# A Minibinder against a Plant S4 Domain: Reading an Interface One Swap at a Time

The target was an RNA-binding S4 domain-containing protein from Mesangiospermae, the largest group of flowering plants; the sequence shown may be only one domain of it. All structures here were predicted, and the binding changes were computed from those predicted interfaces, not measured.

Target sequence: EQVGKVGVSCTQIPLLAIEYEPPRTKSFKTVESSLRVDAVASAGFKISRTKLGSMISSGDVRVNWSLVSKSGATLKAGDVVSVSGMGRLKIGEIVTTKKGKYVIQLIQYL

Starting binder sequence: VEAEIKRLDKRIDRLSSFLNYLNQELEYEDDDDPDAKRKDARIDRLDDMLDKLMNRLDKIMNVYERSGDGDDADAQEIIDELNDMVDDIMRRI

A model of the two together, with the target as the first chain:
Amino acid sequence: EQVGKVGVSCTQIPLLAIEYEPPRTKSFKTVESSLRVDAVASAGFKISRTKLGSMISSGDVRVNWSLVSKSGATLKAGDVVSVSGMGRLKIGEIVTTKKGKYVIQLIQYL
Amino acid sequence: VEAEIKRLDKRIDRLSSFLNYLNQELEYEDDDDPDAKRKDARIDRLDDMLDKLMNRLDKIMNVYERSGDGDDADAQEIIDELNDMVDDIMRRI
Repeated sequence: EQVGKVGVSCTQIPLLAIEYEPPRTKSFKTVESSLRVDAVASAGFKISRTKLGSMISSGDVRVNWSLVSKSGATLKAGDVVSVSGMGRLKIGEIVTTKKGKYVIQLIQYL
Repeated sequence: VEAEIKRLDKRIDRLSSFLNYLNQELEYEDDDDPDAKRKDARIDRLDDMLDKLMNRLDKIMNVYERSGDGDDADAQEIIDELNDMVDDIMRRI
């Protein structure tokens, strides 16, 4: 319920409290030399690549709906990385720089 | 063997963080600077070496998960190789 608007927001709440509340996300960009899931998700969730690799071995990491079996699996735009206990990270736009690096938009669901 | 893997994890984590820092700094340098190009190519090779290192680490984790005890001689050989790879990467920085 939003106070201070023309009152229109108040009448929309009963249908779906979630209907007009988009998922909370934090979008940022990172520069990576590789599109490996261990590198990209490490940057997105701010954990070490080795810890992410351990979670992959434990079956705690998915790309889209499939379990990740290798820390070196590559990601592409539109992929969603899910890590048990840490949430989801969507891969947005990927731009290759002149130096051959990747500028990756990361959309972290809060 | 388990304690050595933990120490290796910390070494790799520090190395990975440092390479990320270097990659971020290079994006601010002049694209046409020949010194910057040489640094970029060197760091690319170091990143490739780190990726191979991570693939080898996956093998150790699979050995422990599969058997629980693993063959200690095989695991130690891989750990020694990984430490040598870390040393080599750090020397080239």

The starting binder, a 93-residue minibinder, met the target through helix 1, helix 2 and the loop joining them. Much of this surface was acidic, and it faced a basic patch on the target. In the model, binder D31 paired with target K98 and K99, D40 and D44 with K101, and D51 with R36 and R49. Between these charges lay smaller contacts. Binder I12, M54 and L57 rested against target T50, N23 and N55 hydrogen-bonded to K101 and R36, and D58 hydrogen-bonded to S71. Each step below began from the current lead, the best design up to that point.

## 1. D13N

What D13N produced, where the target is concerned, was predicted to be unaltered binding. The current lead stayed as it was. D13 sat on helix 1 against target S48, and N13 kept that contact. Asparagine is nearly the same size as aspartate but uncharged, so the negative charge probably mattered little beside a neutral serine.

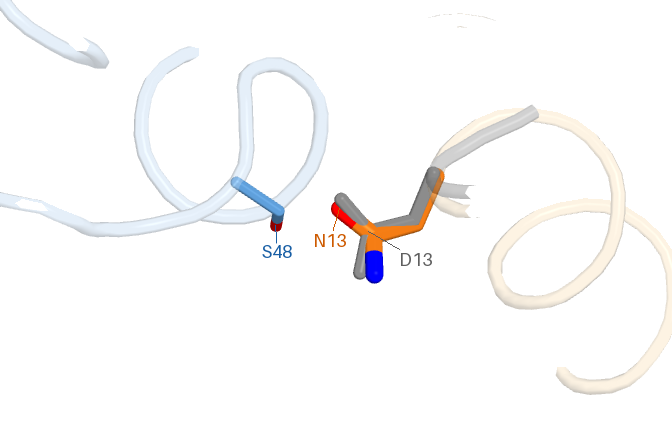
Close-up of D13N beside target residue S48, with the old side chain gray, the new one orange and the target blue. In every panel, a dashed line is a polar contact in that particular model; some don't hold up in repeat predictions, and the text doesn't count them.

## 2. N23Y

The effect of N23Y on predicted binding, judged against the current lead, was a reduction, and the swap was dropped. On helix 1, N23 had hydrogen-bonded to target K101. The model could not place Y23 dependably, so its new contacts cannot be read. Tyrosine is much bulkier than asparagine, and the space beside K101 may not have suited it.

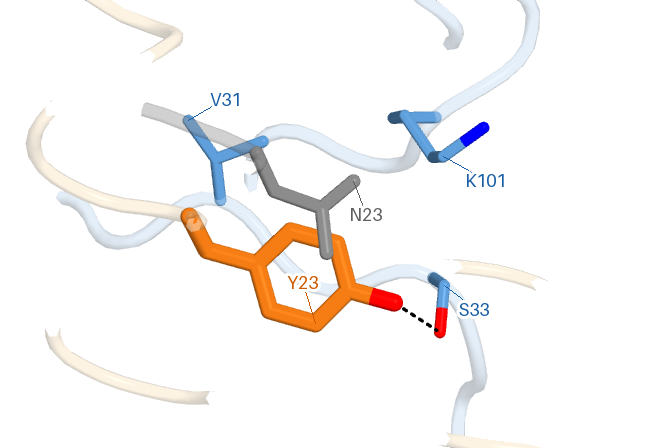
Close-up of N23Y, with target residues V31, S33 and K101.

## 3. N55Q

Once N55Q was introduced, the binder became a weaker one by prediction, so N55 was retained. This helix 2 residue had hydrogen-bonded to target R36, while Q55 had no reliable position in the model. Glutamine carries the same amide on a longer side chain, and that extra length may have been enough to upset the fit.

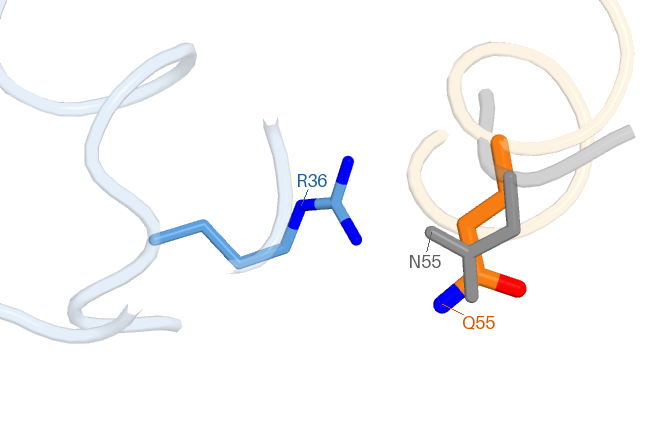
Close-up of N55Q, with target residue R36.

## 4. N23D + E27P

With N23D + E27P made in this binder, predicted binding to the target went down, and neither swap was kept. Both positions lie on helix 1. N23 had hydrogen-bonded to target K101, and E27 had lain against V31 and T97. Neither replacement could be placed with confidence. Proline fits poorly within a helix, which may have contributed, but the pair cannot be separated.

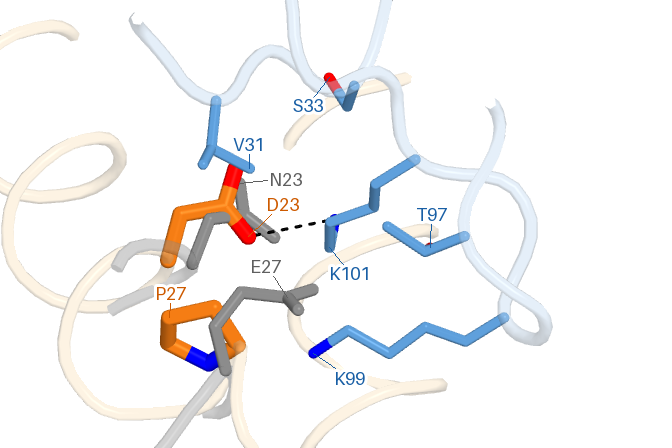
Close-up of N23D and E27P, with target residues V31, S33, T97, K99 and K101.

## 5. E27W + N55W

What E27W + N55W produced, where the target is concerned, was weaker predicted binding. The current lead was again unchanged. E27 had touched target V31 and T97 from helix 1, and N55 had hydrogen-bonded to R36 from helix 2. The model settled on no clear position for either tryptophan. Both swaps put a very large aromatic group where a modest polar one had been, and crowding is a plausible cause, at one site or both.

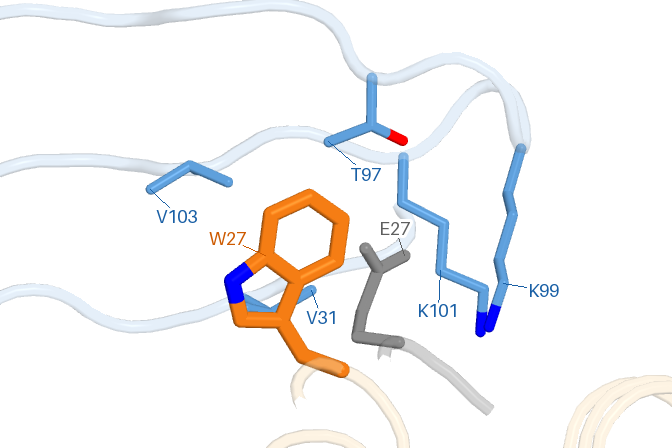
Close-up of E27W, with target residues V31, T97, K99, K101 and V103.

## 6. D47N

The effect of D47N on predicted binding, judged against the current lead, was an improvement, and N47 was carried forward. On helix 2, D47 had hydrogen-bonded to target S33 and rested against it. N47 kept the touch but not the hydrogen bond, and N23's hydrogen bond to K101 disappeared as well. The listed contacts therefore do not explain the gain.

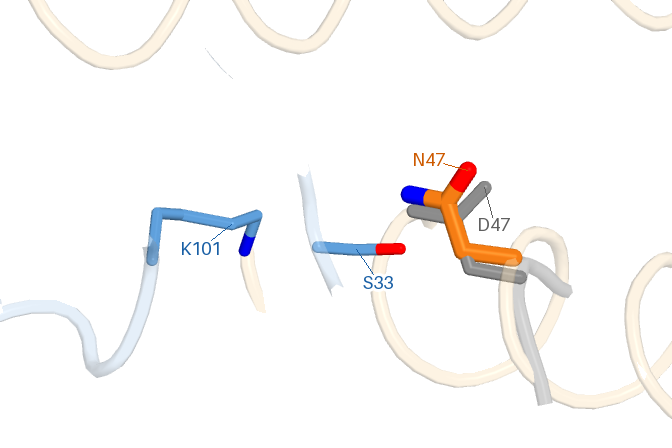
Close-up of D47N, with target residues S33 and K101.

## 7. Q24R + M54V

Once Q24R + M54V was introduced, the binder became a far weaker one by prediction, and both swaps were discarded. Q24, on helix 1, had hydrogen-bonded to target T30 and to the backbone of V31. M54, on helix 2, had covered R49 and T50. Neither new side chain had a trustworthy position. Valine is smaller than methionine and may have covered less of the target, though Q24R could equally have done the harm.

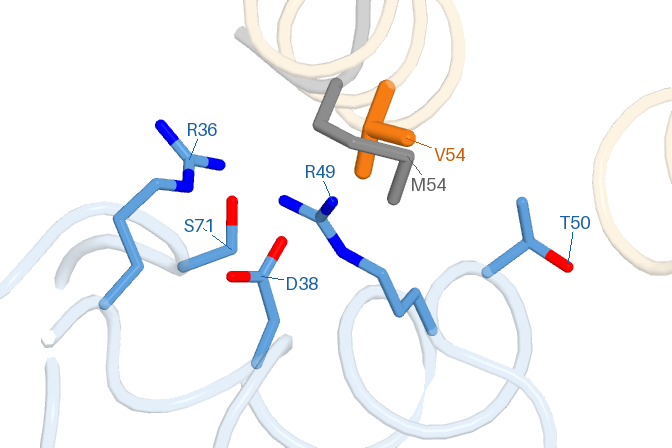
Close-up of M54V, with target residues R36, D38, R49, T50 and S71.

## 8. D58K + E65D

With D58K + E65D made in this binder, predicted binding to the target went down sharply, so the lead kept D58 and E65. Both sit on helix 2. D58 had hydrogen-bonded to the side chain and backbone of target S71, and E65 had rested on S57. The replacements had no dependable placement. D58K reversed a charge close to target K70, and repulsion is a reasonable suspicion, but this step did not test it alone.

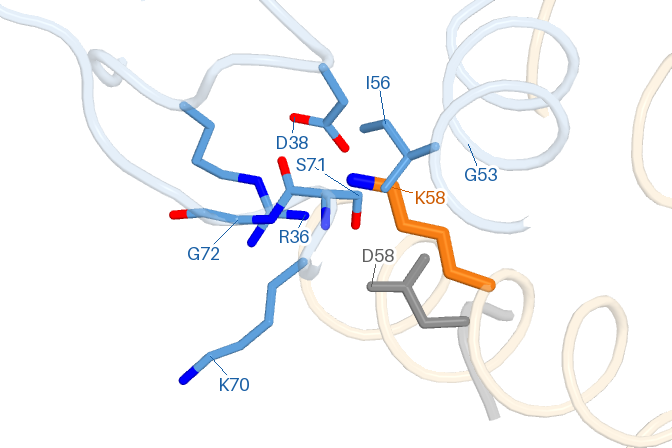
Close-up of D58K, laid onto the earlier design's pose, with target residues R36, D38, G53, I56, K70, S71 and G72.

## 9. D58L

What D58L produced, where the target is concerned, was far weaker predicted binding, and D58 stayed in the lead. Here the position was changed by itself. D58's hydrogen bonds to target S71 had no possible counterpart from leucine, whose side chain is purely hydrocarbon. That loss of polarity probably explains much of the drop, although L58 itself was not confidently placed.

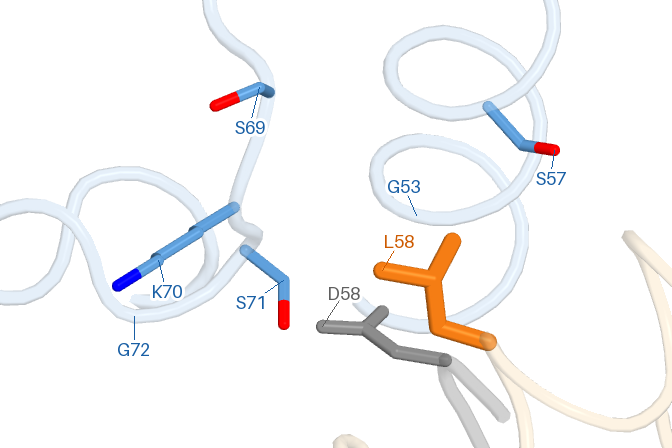
Close-up of D58L, with target residues G53, S57, S69, K70, S71 and G72.

## 10. N47R

The effect of N47R on predicted binding, judged against the current lead, was a large reduction, and N47 remained. N47 had rested against target S33 from helix 2, and the model found no convincing position for R47. Arginine is long and positively charged, and target K101 is nearby, so bulk, repulsion or both may have counted against it.

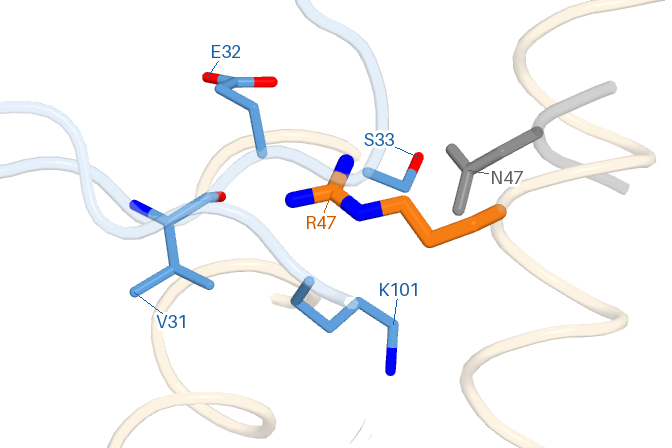
Close-up of N47R, with target residues V31, E32, S33 and K101.

## 11. M54F

Once M54F was introduced, the binder became a tighter one by prediction, and F54 joined N47 in the current lead. M54 had rested on target R49 and T50 from helix 2, and F54 covered the same residues. Its broad aromatic ring may simply have covered them better. Elsewhere, D13 gained hydrogen bonds to S48 and T50, while Q24 lost its contact with V31 and D40 its salt bridge with K101.

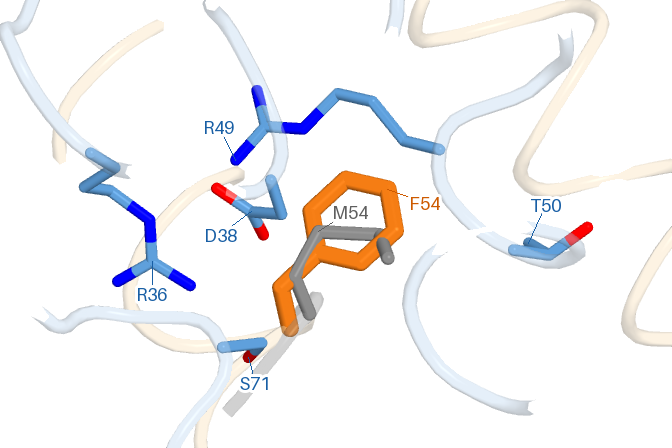
Close-up of M54F, with target residues R36, D38, R49, T50 and S71.

## 12. D31S + E65H

With D31S + E65H made in this binder, predicted binding to the target went up, and both swaps were carried forward. D31, in the loop between the helices, had formed a salt bridge with target K99, and S31 made no lasting contact. On helix 2, E65 had only grazed S57 and S58, and H65 only grazed S57. Q24 regained its contacts with V31, but the contacts at the swapped positions do not account for the gain, and neither swap can claim it.

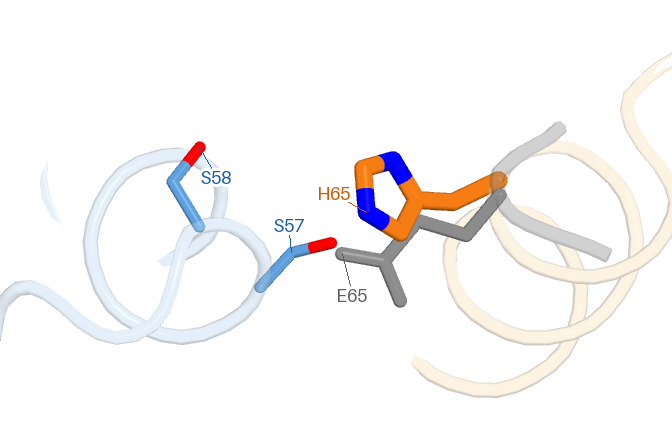
Close-up of E65H, with target residues S57 and S58.

## 13. D30A + H65N

What D30A + H65N produced, where the target is concerned, was unaltered predicted binding, so the current lead kept D30 and H65. The loop residue at 30 had no lasting contact before or after. On helix 2, N65 hydrogen-bonded to target S57, which H65 had merely grazed. Q24 lost its touch on V31, which may have offset that gain.

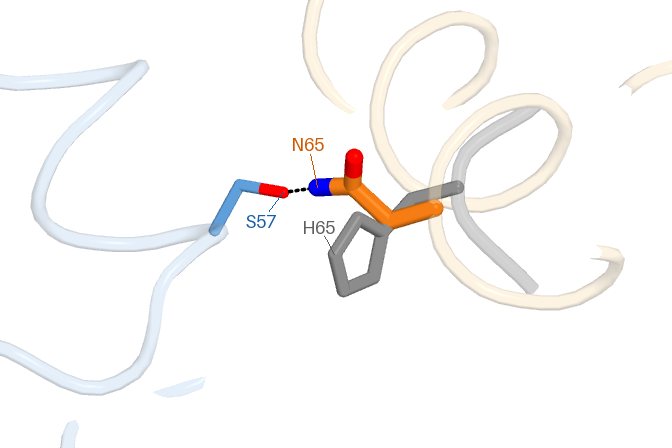
Close-up of H65N, with target residue S57.

## 14. D40V + F54E

The effect of D40V + F54E on predicted binding, judged against the current lead, was a large reduction, and neither swap was kept. Both are on helix 2. D40 had formed a salt bridge with target K99, and F54 had covered R49 and T50. The new residues could not be placed reliably. Valine cannot form a salt bridge and glutamate has no aromatic ring, so either loss could lie behind the result.

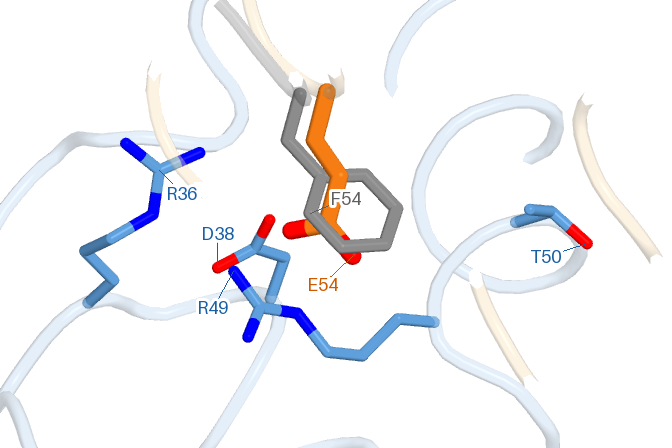
Close-up of F54E, laid onto the earlier design's pose, with target residues R36, D38, R49 and T50.

## 15. E27L + F54S

Once E27L + F54S was introduced, the binder became a much weaker one by prediction, and the lead held. E27 had touched target V31 and T97 from helix 1, while F54 had covered R49 and T50 from helix 2. Neither substitute had a firm position. Serine is far smaller than phenylalanine and would probably leave T50 less covered, but E27L may share the blame.

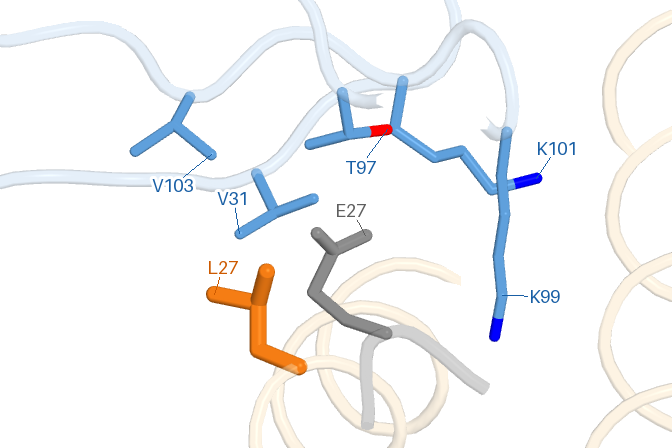
Close-up of E27L, with target residues V31, T97, K99, K101 and V103.

## 16. L26S + D58N

With L26S + D58N made in this binder, predicted binding to the target went up, and both swaps entered the current lead. At the end of helix 1, L26 had only brushed target K99, whereas S26 hydrogen-bonded to it through its backbone. On helix 2, D58 had hydrogen-bonded to S71. N58 instead reached the backbone of S69 and S71 and rested on K70. Nearby, N62 gained hydrogen bonds to S57 and to the backbone of S69. Asparagine stays polar without a charge, which may suit this loop, though the credit belongs to the pair.

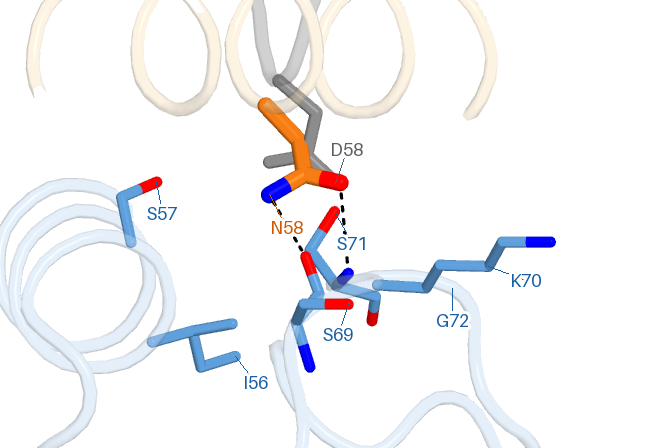
Close-up of D58N, with target residues I56, S57, S69, K70, S71 and G72.

## 17. S16D + I60A

What S16D + I60A produced, where the target is concerned, was unaltered predicted binding, and the lead did not change. On helix 1, S16 had barely met target R49, while D16 formed a salt bridge with it. I60, on helix 2, had no lasting contact, nor did A60. Charged groups must shed water to pair, and that cost may have cancelled the benefit.

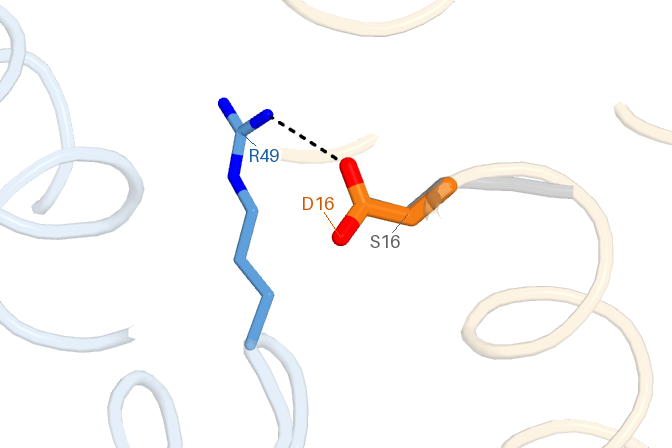
Close-up of S16D, with target residue R49.

## The Final Design

The best design overall was the lead from step 16, carrying D47N, M54F, D31S, E65H, L26S and D58N. It was predicted to bind far more tightly than the start, with a confidently modelled interface.

Final binder sequence: VEAEIKRLDKRIDRLSSFLNYLNQESEYEDSDDPDAKRKDARIDRLNDMLDKLFNRLNKIMNVYHRSGDGDDADAQEIIDELNDMVDDIMRRI

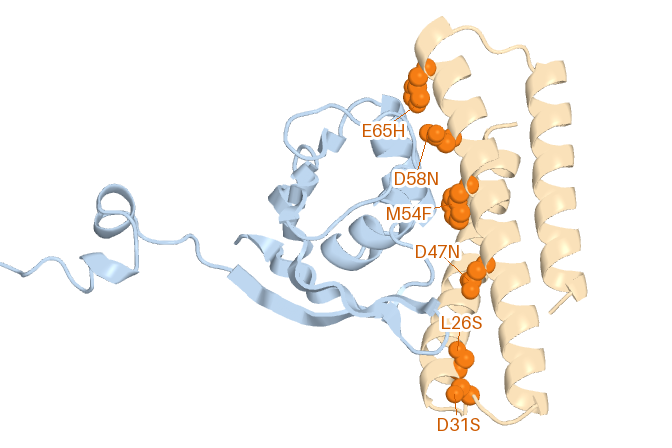
The whole final complex, with the target pale blue, the binder pale orange and the side chains that differ from the start shown as orange spheres.

## What This Target Wants from a Binder

The predictions favor a broad, flat side chain at binder position 54, over target R49 and T50. Phenylalanine beat methionine there on its own. Valine, glutamate and serine all appeared in much weaker designs, though always with a second swap.

Position 58 faces the target loop from S69 to S71 and calls for a compact polar side chain. Leucine alone was strongly unfavorable, and lysine fell within a poor pair. Asparagine did well, but alongside L26S.

Asparagine is also favored at 47, beside S33, where arginine should be avoided. It is the better choice at 23 and 55 too, near K101 and R36, since tyrosine at 23 and glutamine at 55 each weakened predicted binding. Glutamate at 27 is worth keeping, with the caution that proline, tryptophan and leucine were tried there only in pairs.

Acids at 40, 44 and 51 match the target's lysines and arginines. D44 and D51 were never varied, and D40 only together with F54. More acid is not automatically better: D31 was replaced within a favorable pair, and the added D16 salt bridge brought no predicted gain. The predictions favor a few well-placed charges, compact polar groups at the serine-rich loops and one good aromatic over T50.